# Interface edits in a minibinder against a HEPN domain-containing protein

The target is a HEPN domain-containing protein from Pseudonocardiaceae.

Target sequence: MRRRKDTRGDLARRLKALVDLVDQAILAQPDAESVIADCCRPGDASAAVARRGGRIISEYAYLHESAVELLGDEGPGTLPQRVIELLMYHAETVDEALKLAFPRFPCATWQGHQHAGLGVPARTLREARVALEMWIGELADD

Starting binder sequence: SRSDEELKKIVDELLNGNGKPPRKLVKENPPEFMSRLKEAVKKEGDDENAIIDAILRIIVELAS

All complexes described here are computed models, and the binding outcomes drawn from them are predictions, not measurements.

## The nonpolar patches at target Leu79 and Met134 and their surroundings

Trial 1 takes the starting design as the parent and makes Leu14Tyr in binder helix 1, where the leucine rests against target Thr78 and Leu79. Predicted affinity is lower. The tyrosine only grazes target Gly77 and Leu79, suggesting that its ring fits this spot less well. New contacts from the binder's Arg23 backbone to target Glu138 and from binder Ala63 to target Met134 do not compensate.

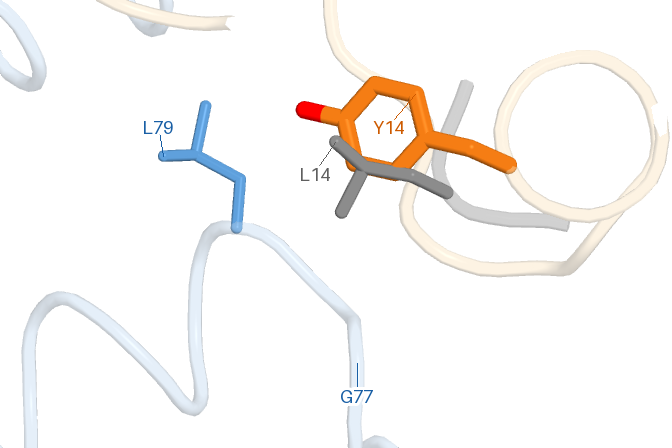
Leu14Tyr near target Gly77 and Leu79, with the parent laid onto the new pose (old side chain gray, new side chain orange, target residues blue). Throughout, dashed lines are the polar contacts of just the one model drawn; some don't hold up in repeat predictions, and the text doesn't count them.

Trial 2, Leu56Tyr/Ile59Lys, alters binder helix 4, where Leu56 contacts target Leu79 and Ala128 and Ile59 lies against target Met134. Predicted affinity is much lower, and the binder has no reliable placement. Either added bulk or a charge on a nonpolar surface could be responsible.

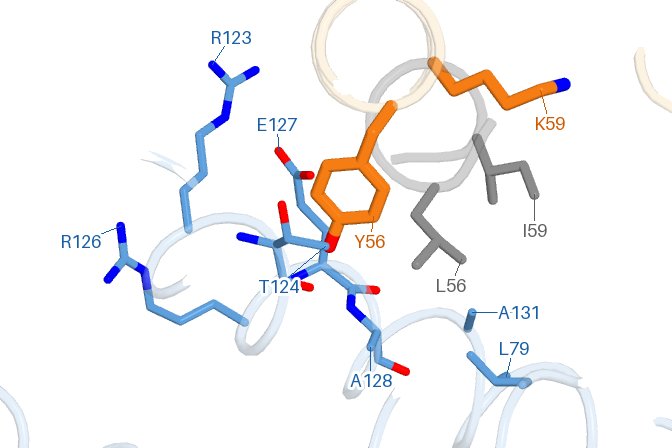
Leu56Tyr/Ile59Lys laid onto the parent's pose, with target residues including Leu79, Glu127 and Ala128.

In trial 3, Arg57Gln/Ile59Glu replaces an arginine that touches target Glu127 near the like-charged target Arg123, along with the isoleucine on target Met134. The result is far lower predicted affinity and an uncertain binding mode. Any relief of repulsion is plausibly outweighed by putting a carboxylate against methionine, though the edits are not separated.

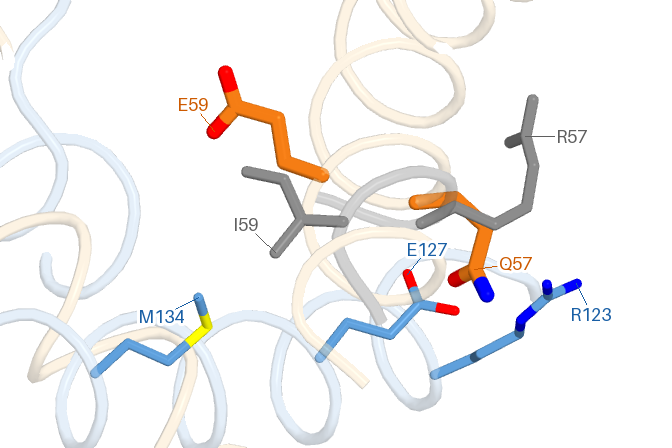
Arg57Gln/Ile59Glu laid onto the parent's pose beside target Arg123, Glu127 and Met134.

Trial 4 makes Leu25Lys in binder helix 2, at another side chain resting on target Met134. Predicted affinity is much lower, with no dependable model of the complex. This single edit supports the inference that the methionine needs nonpolar neighbors.

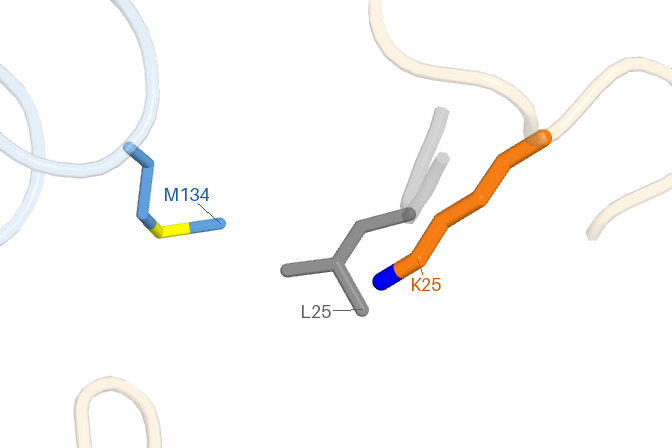
Leu25Lys laid onto the parent's pose beside target Met134.

Trial 5 is Asp53Glu/Leu56Asp. Binder Asp53 forms a salt bridge with target Arg82 and touches target Thr124, while binder Leu56 covers target Leu79 and Ala128. The pair gives far lower predicted affinity and no well-defined pose. Burying an aspartate is the likelier penalty, although the longer glutamate could also misalign the salt bridge.

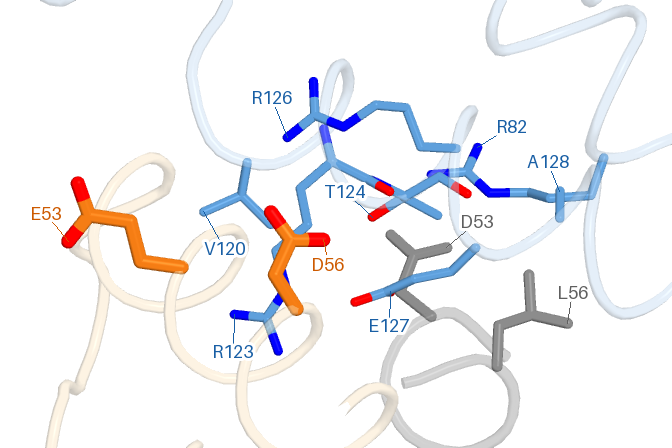
Asp53Glu/Leu56Asp laid onto the parent's pose, with target residues including Arg82, Thr124 and Ala128.

Leu14Thr/Asp53Tyr, in trial 6, replaces the leucine on target Thr78 and Leu79 and the aspartate paired with target Arg82. Predicted affinity is much lower, and the binder's position is unresolved. Threonine offers less nonpolar surface and tyrosine cannot form a salt bridge, so either edit may contribute.

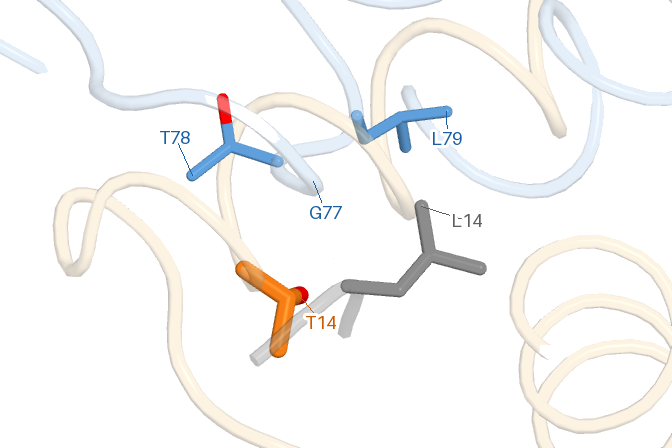
Leu14Thr laid onto the parent's pose near target Gly77, Thr78 and Leu79.

Trial 7, Leu56Phe/Glu61Ser, changes the leucine facing target Leu79 and Ala128 and a glutamate with no persistent target contact. Here predicted affinity is lower. Phenylalanine keeps the leucine's partners and also reaches target Arg82, Glu127 and Ala131, while the serine stays uninvolved. However, the binder shifts, and its Leu14 loses its packing against target Thr78 and Leu79. The larger ring probably makes room at the expense of helix 1.

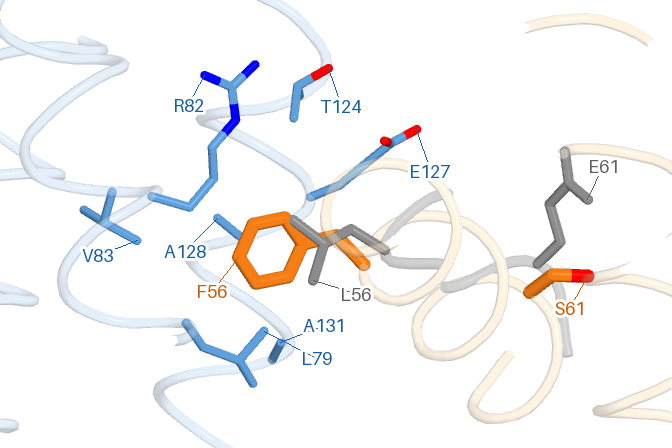
Leu56Phe/Glu61Ser, with target residues including Leu79, Arg82, Glu127, Ala128 and Ala131.

Trial 8 makes Lys24Leu/Glu48Ala at residues that only brush target Glu138 and Gly77, respectively. Predicted affinity is far lower, and no trustworthy pose emerges. The parent's faint contacts do not explain so large an effect.

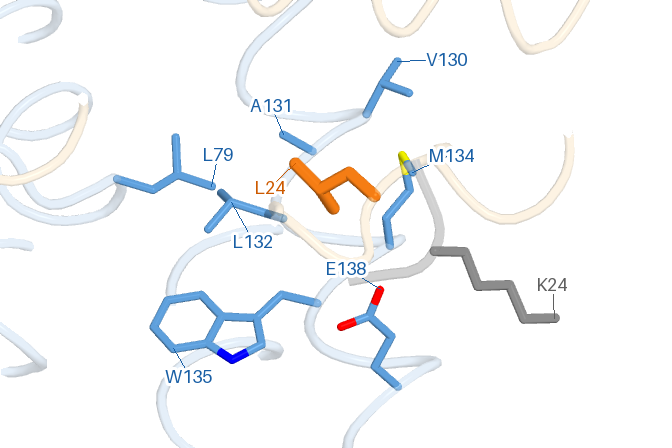
Lys24Leu laid onto the parent's pose, with target residues including Met134, Trp135 and Glu138.

In trial 9, Asn49Ile/Leu56Lys replaces an asparagine that touches target Arg82 and hydrogen-bonds to target Glu85, together with the leucine on target Leu79 and Ala128. The variant has much lower predicted affinity and cannot be placed with confidence. A charge at nonpolar position 56 is a likely cause, while the isoleucine's share is unknown.

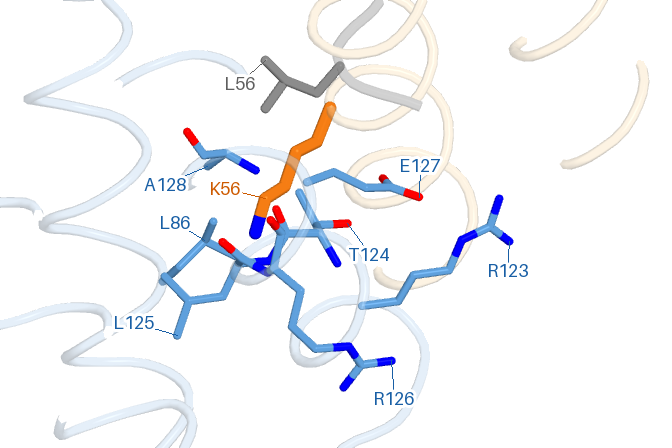
Leu56Lys laid onto the parent's pose, with target residues including Thr124, Glu127 and Ala128.

Trial 10, Asp53Tyr/Leu56Asn, changes the binder's partners for target Arg82 and for target Leu79 and Ala128. Predicted affinity is far lower, with the binding geometry undetermined. Helix 4 presumably loses both a charge pair and a hydrophobic anchor, on successive turns.

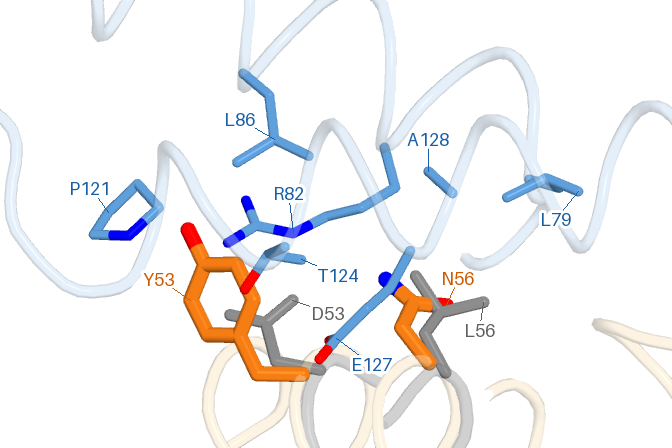
Asp53Tyr/Leu56Asn laid onto the parent's pose, with target residues including Leu79, Arg82, Thr124 and Ala128.

Trial 11 is Pro21Leu/Asp53Gln. The proline, in a binder loop, lightly touches target Arg8, Glu138 and Leu139, and the aspartate pairs with target Arg82. Predicted affinity is much lower, and the model settles on no clear arrangement. Neutralizing the aspartate, loosening the loop or both could account for this.

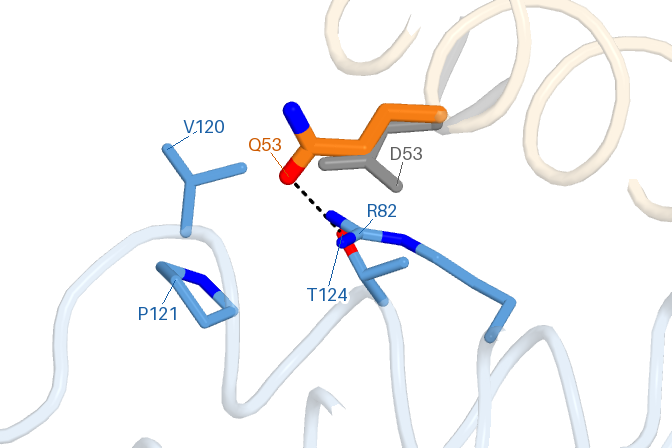
Asp53Gln with target Arg82, Val120, Pro121 and Thr124.

## Binder helix 1, its adjoining loop and the surface around target Arg82

Trial 12, still on the starting design, makes Asn16Glu at a loop residue without a lasting target contact. Predicted affinity is lower. The glutamate also finds no steady partner, although the backbone of binder Asn18 now hydrogen-bonds to target Trp135 and binder Pro21 meets target Met134 and Trp135. These gains leave the outcome unexplained.

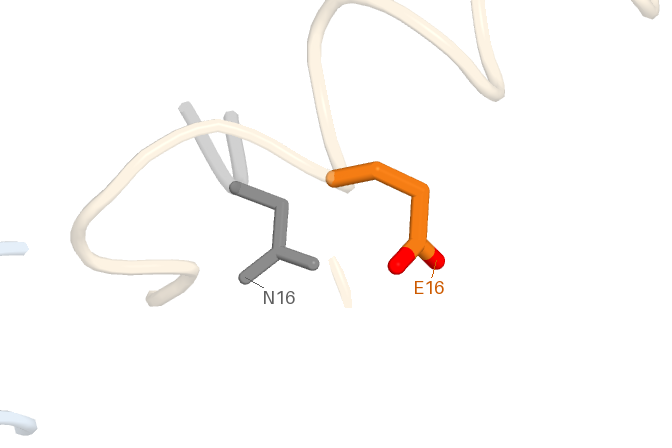
Asn16Glu, with no target residue close enough to be drawn.

Trial 13 makes Glu13Lys in helix 1, where the glutamate skims the target loop at Pro76, Gly77 and Thr78. Predicted affinity is higher, and this variant becomes the parent. The lysine lies against target Gly77, and the binder backbone gains hydrogen bonds from Leu14 to the backbone of that glycine and from Arg23 to target Glu138. Binder Asn49 loses its bond to target Glu85. Lysine's long aliphatic stem may seat the helix closer to the loop, as no new salt bridge appears.

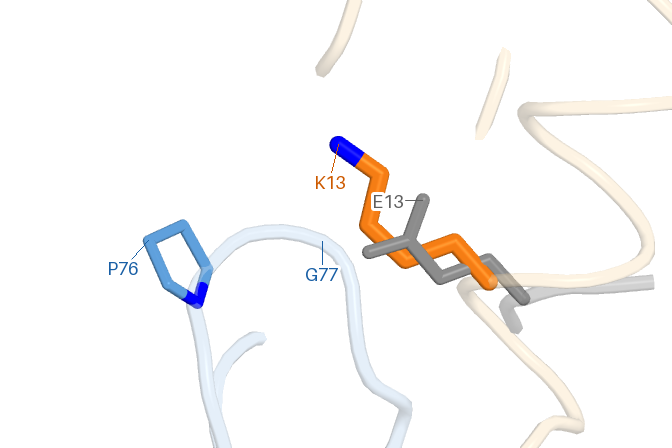
Glu13Lys beside target Pro76 and Gly77.

In trial 14, Asn16Gly/Asn49Leu replaces the unengaged loop asparagine and the helix 4 asparagine resting on target Arg82. The pair yields higher predicted affinity, and both edits are carried forward. Leucine keeps the contact with target Arg82, glycine lightly touches target Trp135, and binder Arg23 gains a salt bridge to target Glu138. Leucine may suit the arginine's nonpolar stem, and glycine may permit a more favorable loop shape, but neither effect is isolated.

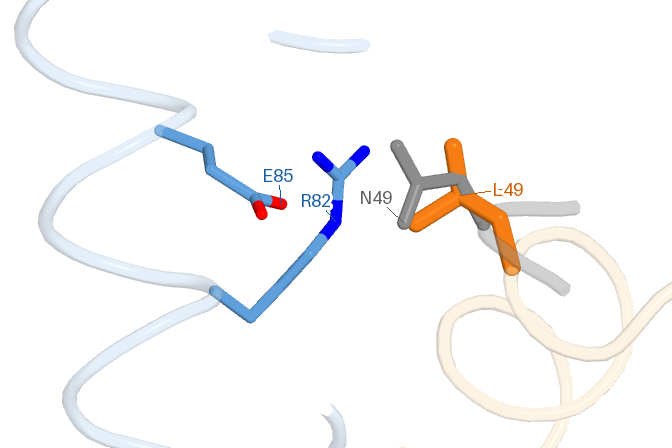
Asn49Leu beside target Arg82 and Glu85.

Trial 15, Ile52Glu, changes a helix 4 residue that lies against target Gly77 and Arg82. Relative to the new parent, predicted affinity is lower. The glutamate forms a salt bridge with target Arg82, but the isoleucine's packing is gone, as is the bridge from binder Arg23 to target Glu138. An extra charge pair apparently does not repay the lost nonpolar contact.

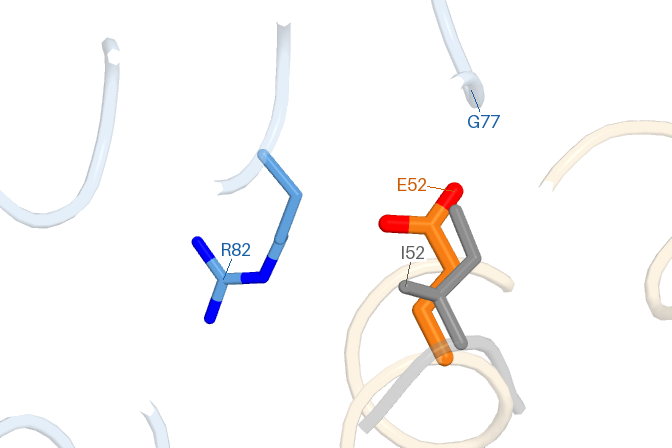
Ile52Glu beside target Gly77 and Arg82.

Leu15Phe/Asp53Ser, in trial 16, replaces a helix 1 leucine that grazes target Ala131 and Trp135 and the aspartate bridging to target Arg82. Predicted affinity is lower. The phenylalanine makes no stable contact, while the serine hydrogen-bonds to target Arg123 and Thr124. Target Arg82 now pairs with binder Glu48 and loses contact with binder Leu49, and binder Ile52 leaves target Gly77. This rearranged network may be a poorer substitute, although the phenylalanine could also carry a cost.

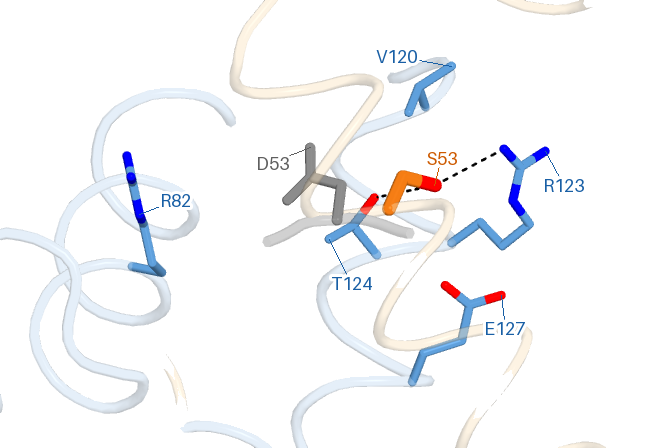
Asp53Ser with target Arg82, Val120, Arg123, Thr124 and Glu127.

Trial 17 makes Leu14Ile. In the parent, this leucine contacts target Thr78 and Leu79, and its backbone hydrogen-bonds to those of target Gly77 and Leu79. Predicted affinity is much lower. Isoleucine retains only the interactions with target Leu79. Branching next to the backbone may hinder close approach to the target loop, which would also fit the threonine of trial 6. Together with the tyrosine of trial 1, this points to a need for leucine's particular shape.

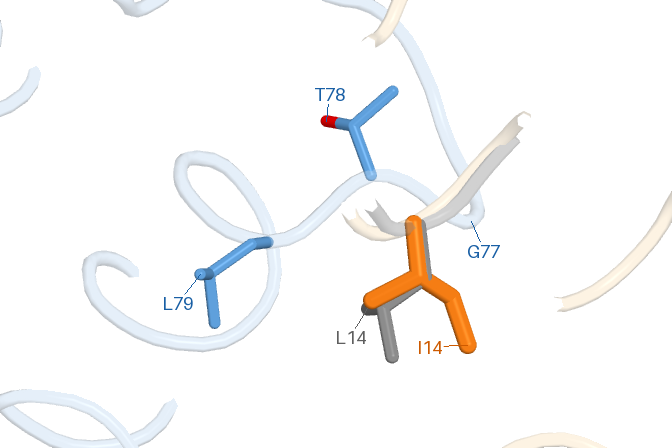
Leu14Ile beside target Gly77, Thr78 and Leu79.

## The target helix bearing Ala128, Met134 and Glu138

Trial 18 is Arg23Asn/Leu25Ile. The loop arginine holds target Glu138 through a salt bridge and a backbone hydrogen bond, and the leucine rests on target Met134. Predicted affinity is higher, making this variant the parent. Isoleucine preserves the methionine contact, whereas asparagine only brushes target Met134 and Glu138. The backbone of binder Lys24 takes over the hydrogen bond to the glutamate, and binder Pro22 no longer packs against the methionine. The start of helix 2 may sit more favorably, but the contacts do not clearly explain the gain or assign it to either edit.

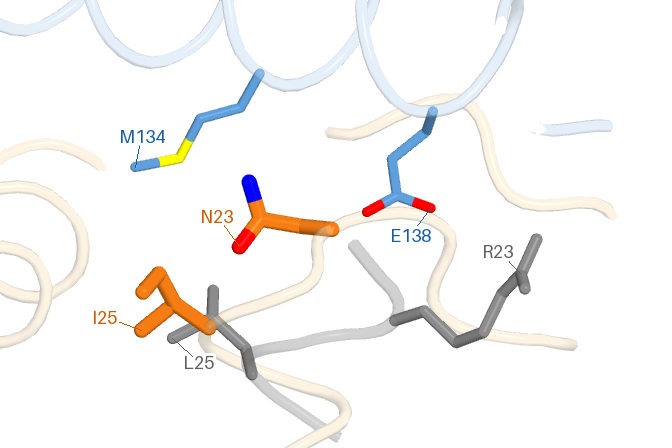
Arg23Asn/Leu25Ile near target Met134 and Glu138, with the earlier binder laid onto the new pose.

In trial 19, Leu56Ile/Ile59Arg replaces the leucine on target Leu79 and Ala128 and the isoleucine on target Met134. Predicted affinity is far lower. The binder adopts a different pose, with its Ile56 on target Gly54 and Ile57 and its Arg59 touching and hydrogen-bonding to target Ser58. A charge beside the methionine, altered branching at position 56 or both probably disfavor the original site.

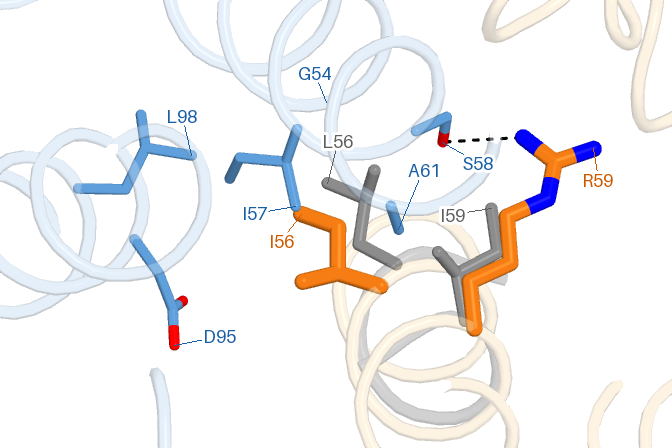
Leu56Ile/Ile59Arg, with the parent laid onto the new pose and target residues including Gly54, Ile57 and Ser58.

## The whole interface

The best design comes from trial 18 and carries Glu13Lys/Asn16Gly/Arg23Asn/Leu25Ile/Asn49Leu. Its predicted affinity is much higher than that of the starting design, and its interface is modeled with confidence.

Final binder sequence: SRSDEELKKIVDKLLGGNGKPPNKIVKENPPEFMSRLKEAVKKEGDDELAIIDAILRIIVELAS

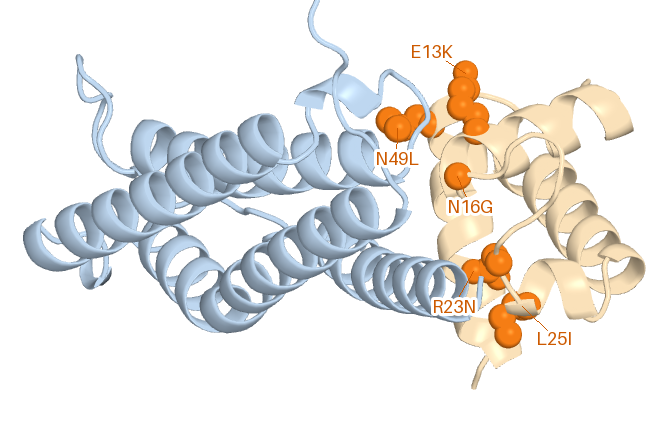
The final complex, with the target pale blue, the binder pale orange and side chains that differ from the start shown as orange spheres.

The predictions favor a binder that fits closely along target Gly77 to Leu79. Lysine is preferred to glutamate at binder position 13, and leucine to isoleucine or tyrosine at position 14, where side-chain packing accompanies backbone hydrogen bonds. Binder Leu56 covers target Leu79 and Ala128. Every variant replacing it has lower predicted affinity, although each also carries a second edit.

Around target Arg82, the favored arrangement is a salt bridge from binder Asp53 beside nonpolar packing from binder Leu49 and Ile52, with only the isoleucine's role tested alone. Target Met134 is best served by aliphatic side chains at binder positions 25 and 59, and target Glu138 accepts a hydrogen bond from the binder backbone without appearing to need a salt bridge. Binder Arg57 and Val60 both touch target Glu127, but their individual contributions are untested.

The predictions argue against charges at binder positions 25, 52, 56 and 59, aromatic or beta-branched replacements for Leu14 and Leu56, and loss of Asp53. Above all, they favor well-fitted aliphatic side chains over larger or charged ones that add contacts while disturbing the existing packing.